Designing a minibinder against a Clp protease ATP-binding subunit

A phenylalanine sits almost at the amino terminus of the target, offering its ring to a binding partner. It belongs to the ATP-binding subunit of the ATP-dependent Clp protease from Actinomycetes, at a site that mixes hydrophobic and charged residues from helices and loops. The binder is a 75-residue miniprotein with three helices. Every structure and binding outcome here is computed rather than measured.

Target sequence: MFDRFTELAKRAVVASQDAALSMGHDFIGTEHLLLGLAQTAGTAGEVLREEGLEPARACAETIRLLEDAGVAATGGKPARDALASIGIDLAEIQRRADDAFGPGAFQFPRPAYTAHAKKALELTVREATALGREHFDTEDMLLGILAEGEGVAIKVLAALHIDPAALRRSVLDRVGSGAS

Starting binder: SKLEKLKKKLKKLQKAAEEKLKKKEEEAKKKGSEEELIEVLFAYFHVLDVFYEIMELADKNPDKREFFIDFFLNQ

Each mutation is made in the binder and judged against the baseline, meaning the best design so far.

Mutant 1. What happens to affinity for the target when Y44W enters the binder? Result: Predicted affinity holds steady. Tyr44, on binder helix 2, rests against target Phe2, and tryptophan also reaches Phe5 and Lys10. The wider ring brings no evident benefit, so tyrosine stays.

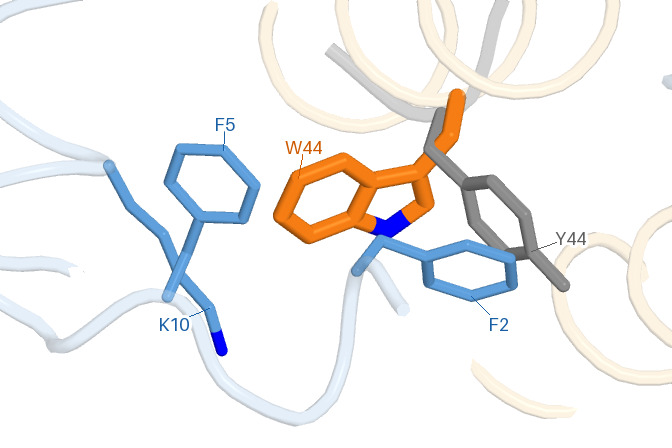
Y44W with target Phe2, Phe5 and Lys10, showing the old side chain in gray, the new one in orange and target residues in blue. Throughout, dashed lines are the polar contacts of just the one model drawn; some don't hold up in repeat predictions, and the text doesn't count them.

Mutant 2. What is your call on A16K: keep, cut or indifferent? Result: Indifferent; modelled binding is flat. Ala16, on binder helix 1, touches target Ile86, and so does lysine. The added charge finds no partner, and the baseline stands.

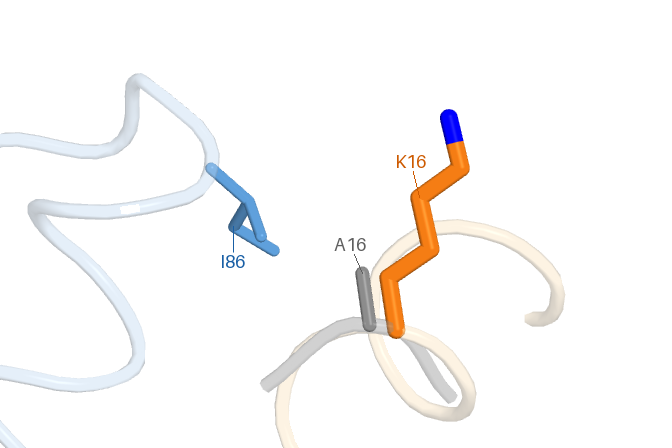
A16K beside target Ile86.

Mutant 3. Is binding increased, decreased or unchanged by D63A? Result: Unchanged, in the prediction. Asp63, on binder helix 3, lies against target Phe101, which alanine only grazes. That contact seems to count for little, and aspartate remains.

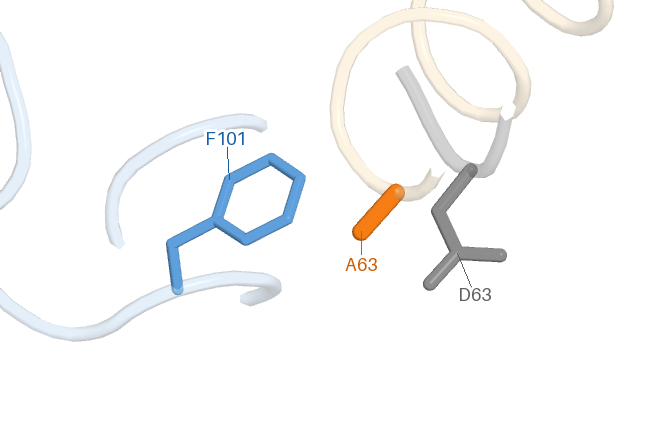
D63A beside target Phe101.

Mutant 4. If D63M were built, would it beat the baseline? Result: Probably not; the two are predicted to be even. Methionine keeps the contact with target Phe101. A nonpolar chain would normally suit an aromatic neighbor, but it does no better here and is set aside.

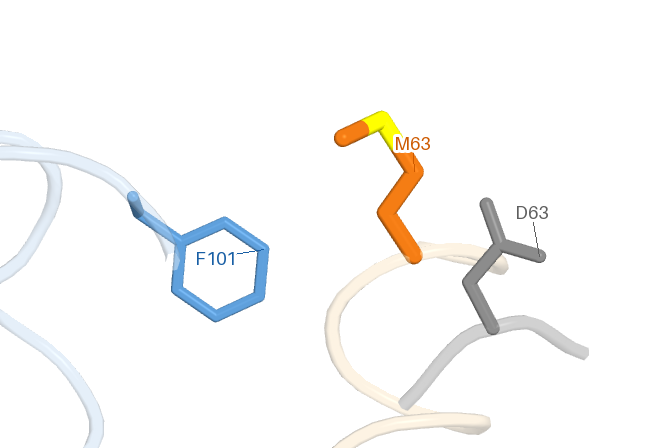
D63M beside target Phe101.

Mutant 5. Is E34R a weaker or stronger partner for the target? Result: Weaker, the prediction suggests. Glu34, on binder helix 2, forms a salt bridge with target Arg126. Arginine could turn that attraction into repulsion, but this mutant cannot be placed reliably on the target, so the explanation is tentative. Glutamate stays.

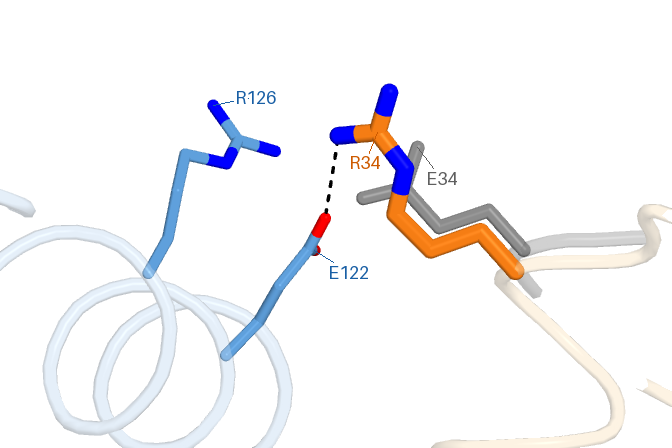
E34R with target Glu122 and Arg126.

Mutant 6. How does affinity respond to F42L? Result: Predicted affinity rises sharply. Phe42, on binder helix 2, meets target Tyr113, Lys118 and Leu121. Leucine keeps Tyr113 and Lys118 but gives up Leu121, while binder Ile38 gains contact with target Lys118. A smaller hydrophobic side chain may let this stretch of helix settle more comfortably. F42L joins the baseline.

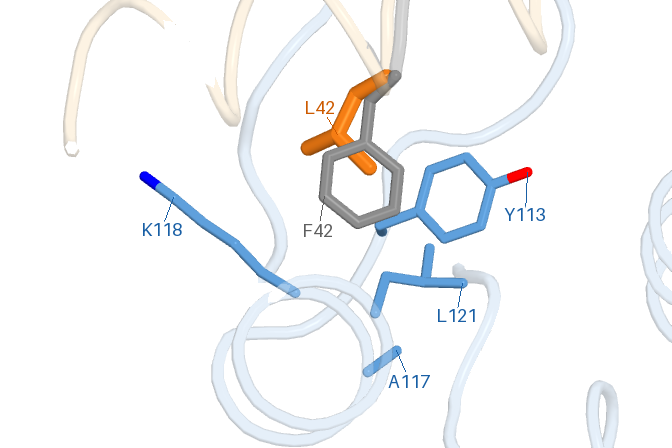
F42L with target Tyr113, Ala117, Lys118 and Leu121.

Mutant 7. Would you keep L42Q, cut it or call it indifferent? Result: Cut; predicted binding worsens. Binder Leu42 nestles against target Tyr113 and Lys118, whereas glutamine hydrogen-bonds to target Glu122 and the binder sits differently. The polar bond apparently cannot replace the nonpolar fit.

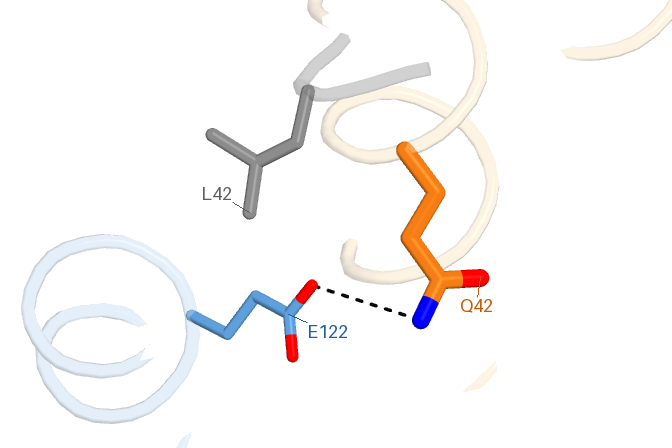
L42Q with target Glu122, the old binder laid onto the new pose.

Mutant 8. Does F45L leave binding increased, decreased or unchanged? Result: Decreased, as modelled. Phe45, on binder helix 2, contacts target Phe2, Phe5, Val13 and Leu121, and its backbone hydrogen-bonds to Gln17. Leucine retains Val13 and Leu121 and adds target Tyr113, but loses the phenylalanines and the hydrogen bond. Packing among aromatic rings probably matters here, and Phe45 stays.

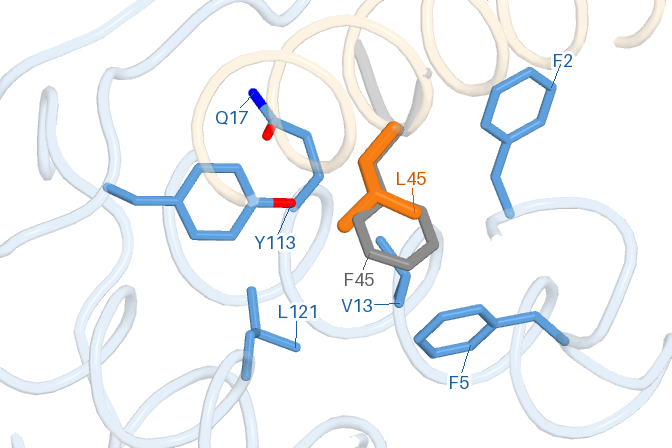
F45L with target Phe2, Phe5, Val13, Gln17, Tyr113 and Leu121.

Mutant 9. Would a binder carrying A16G outperform the baseline? Result: Probably not; they are expected to tie. Glycine loses alanine's steady contact with target Ile86, while binder Lys22 and Val40 pick up target Phe2. These shifts may offset each other or simply matter little. Alanine is retained.

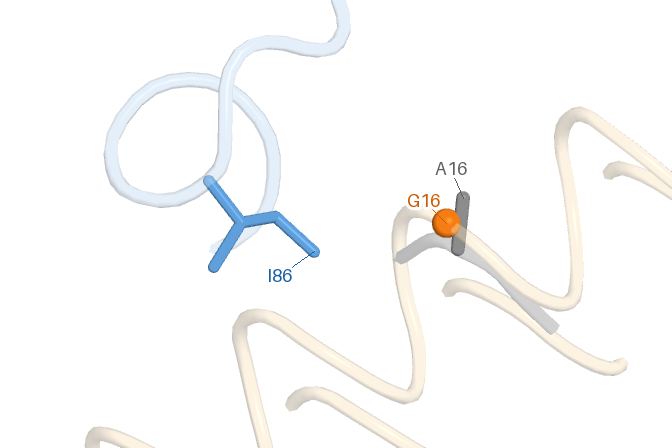
A16G beside target Ile86.

Mutant 10. Does L48Y make a weaker or stronger partner? Result: Stronger, by prediction. Leu48, on binder helix 2, leans on target Lys10 and Val14. Tyrosine keeps both, reaches target Phe2 and hydrogen-bonds to Glu7. A ring with a polar tip seems well matched to this mixed surface. Elsewhere, binder His46 gains target Phe108 and Pro109, while some contacts lapse, including binder Ile54 with Phe108. L48Y is carried forward.

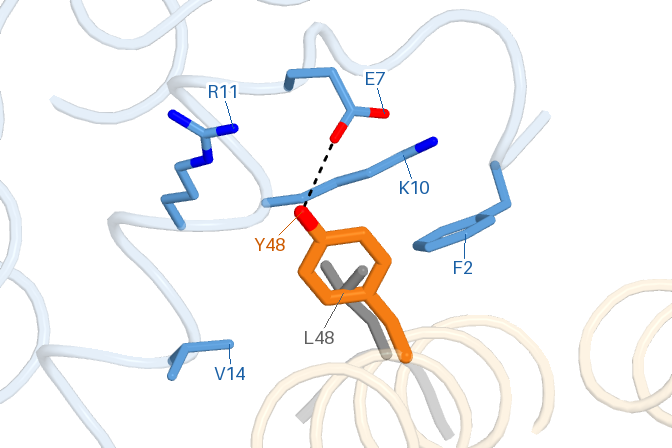
L48Y with target Phe2, Glu7, Lys10, Arg11 and Val14.

Mutant 11. What does introducing V50F do to affinity? Result: Computed affinity rises. Val50, on binder helix 2, touches target Leu90 and Phe108. Phenylalanine extends to Leu83, Ile88, Ile93 and Phe106 as well, probably filling a hydrophobic hollow that valine leaves partly empty. Binder helix 3 gains contacts through Phe67 and Phe68, although helix 1 sheds some. V50F enters the baseline.

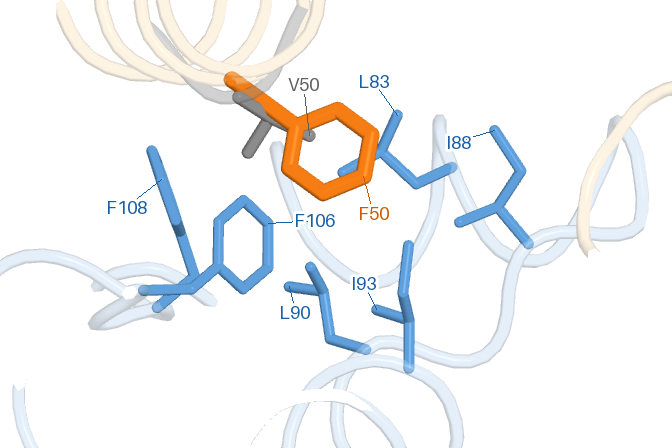
V50F with target Leu83, Ile88, Leu90, Ile93, Phe106 and Phe108.

Mutant 12. Keep, cut or indifferent: where does F45Y belong? Result: Cut; predicted binding worsens greatly. Either ring touches target Phe2, Phe5, Lys10 and Val13, so the direct contacts do not explain the drop. One possibility is that the hydroxyl is crowded or buried without a partner. Nearby, binder Ile38 loses target Leu121, and binder His46 trades target Phe108 and Pro109 for Tyr113.

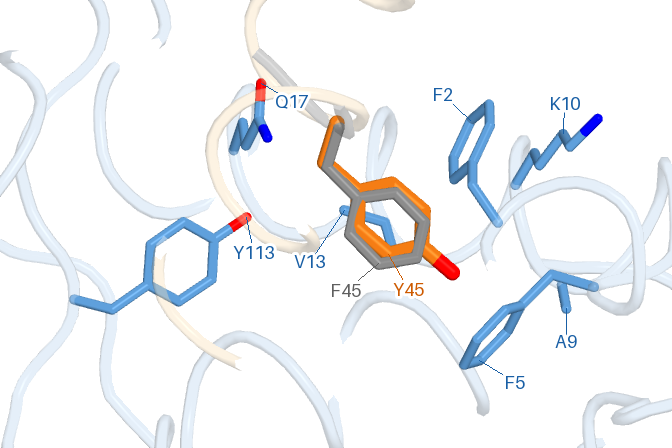
F45Y with target Phe2, Phe5, Ala9, Lys10, Val13, Gln17 and Tyr113.

Mutant 13. How would you classify binding after K20A: increased, decreased or unchanged? Result: Unchanged, as computed. Lys20, on binder helix 1, touches target Ser85, and alanine touches target Ala82 instead. One modest contact appears as good as the other, and lysine stays.

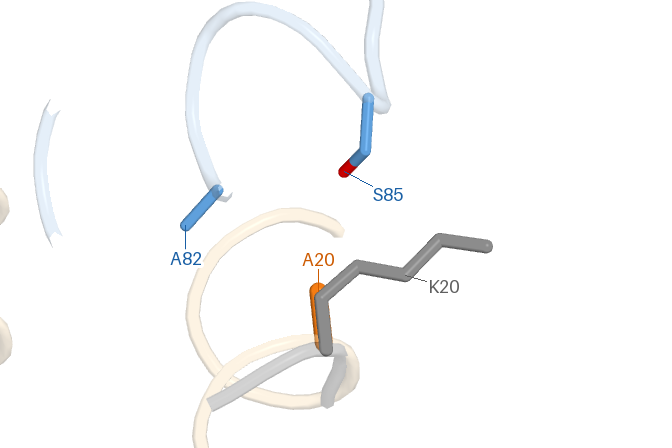
K20A with target Ala82 and Ser85.

Mutant 14. Assuming E39D were made, would it bind better than the baseline? Result: Probably not; it is predicted to fall short. Both acids form a salt bridge from binder helix 2 to target Lys118, so charge alone is no explanation. The shorter chain may pull the helix out of place: binder His46 moves its hydrogen bond from the backbone of target Arg110 to that of Pro111 and leaves Phe108 and Pro109. Glutamate is retained.

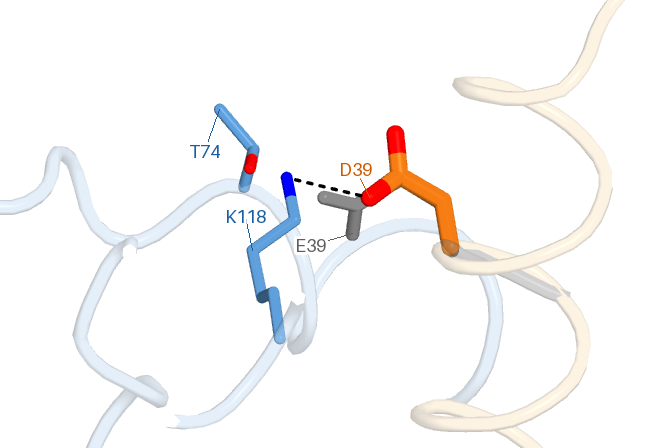
E39D with target Thr74 and Lys118.

Mutant 15. Is the binder weaker or stronger with D49A? Result: Stronger, the modelling suggests. Asp49, on binder helix 2, touches target Val14, Gln17 and Phe108 and forms a salt bridge with Arg110, but it also lies near the target's negative Asp18. Alanine keeps only Phe108. Relief from repulsion, and perhaps from burying a charge, seems to outweigh the lost bridge. D49A joins the baseline.

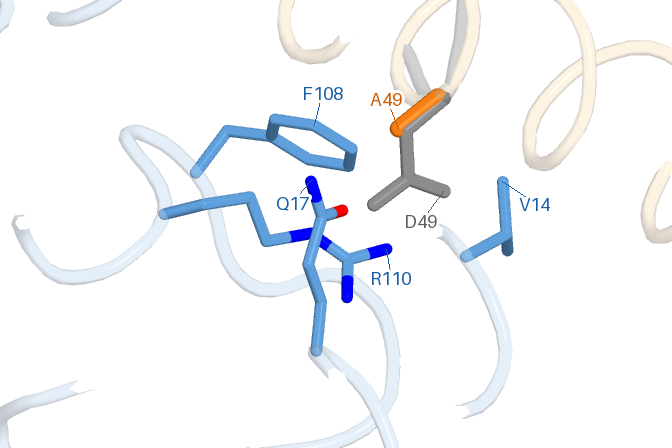
D49A with target Val14, Gln17, Phe108 and Arg110.

Mutant 16. What happens to affinity when F45Y is made on this baseline? Result: Predicted affinity falls steeply. Tyrosine again shares phenylalanine's contacts with target Phe2, Phe5, Lys10 and Val13. This time no contacts shift elsewhere, which points more firmly to the hydroxyl as the likely cause. Phenylalanine stays.

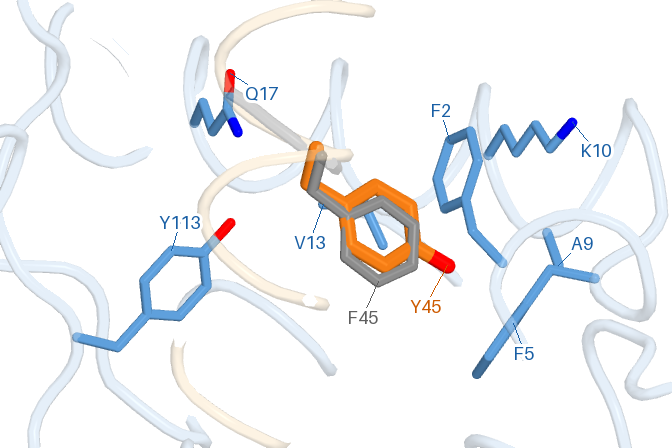
F45Y among target Phe2, Phe5, Ala9, Lys10, Val13, Gln17 and Tyr113.

Mutant 17. If A16G were built into the present baseline, would it come out ahead? Result: Probably not; predicted binding is about equal. Binder Ala16 now only brushes target Ile86, as does glycine. Binder Phe68 loses target Ile93 without evident cost, and the baseline stands.

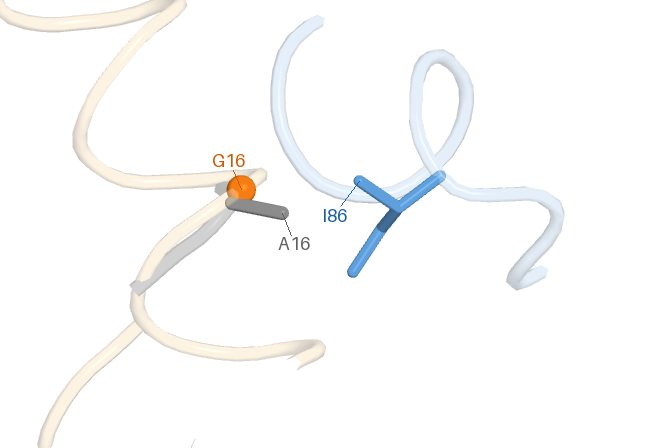
A16G near target Ile86.

Mutant 18. What is the verdict on L42V: keep, cut or indifferent? Result: Indifferent; computed binding is level. Valine keeps leucine's contact with target Tyr113 but drops Lys118, so a smaller aliphatic group seems sufficient. Binder His46 again swaps target Phe108 and Pro109 for Tyr113, suggesting that this shift alone does not explain the setbacks in mutants 12 and 14. Leucine remains.

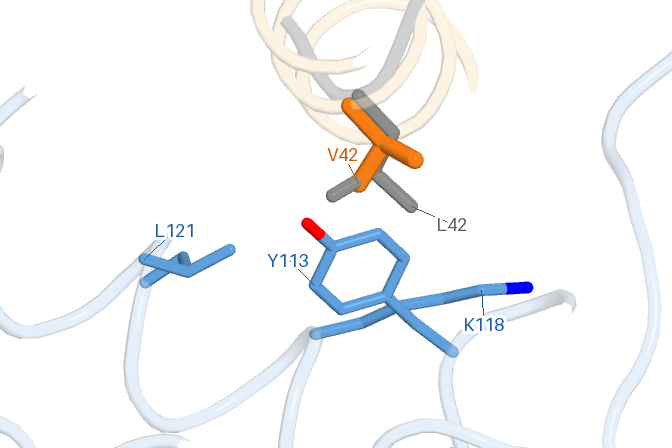
L42V with target Tyr113, Lys118 and Leu121.

The best design overall is F42L+L48Y+D49A+V50F. It is predicted to bind far better than the start, and its interface is modelled with confidence.

Final binder: SKLEKLKKKLKKLQKAAEEKLKKKEEEAKKKGSEEELIEVLLAYFHVYAFFYEIMELADKNPDKREFFIDFFLNQ

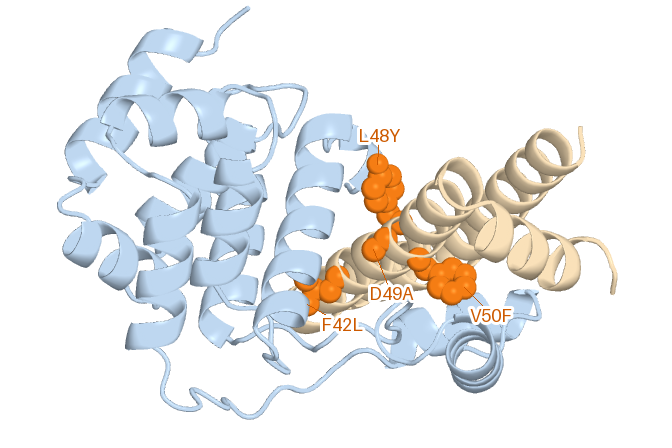
The final complex, with the target in pale blue, the binder in pale orange and side chains that differ from the start as orange spheres.

The predictions favor an interface carried by binder helix 2, with each side chain sized to its surroundings. Position 42 does best with leucine or valine against target Tyr113. Position 45 prefers phenylalanine beside target Phe2 and Phe5, and position 48 suits a tyrosine that both packs and hydrogen-bonds to target Glu7. Position 49 favors small, neutral alanine, and position 50 a phenylalanine reaching into the target's hydrophobic hollow. Glutamate is preferred to the alternatives tried at binder positions 34 and 39, while the mutations at 16, 20, 44 and 63 make little difference.

In the binder, the predictions argue against phenylalanine or glutamine at 42, leucine and especially tyrosine at 45, arginine at 34, a shortened acid at 39, and an aspartate at 49 close to target Asp18.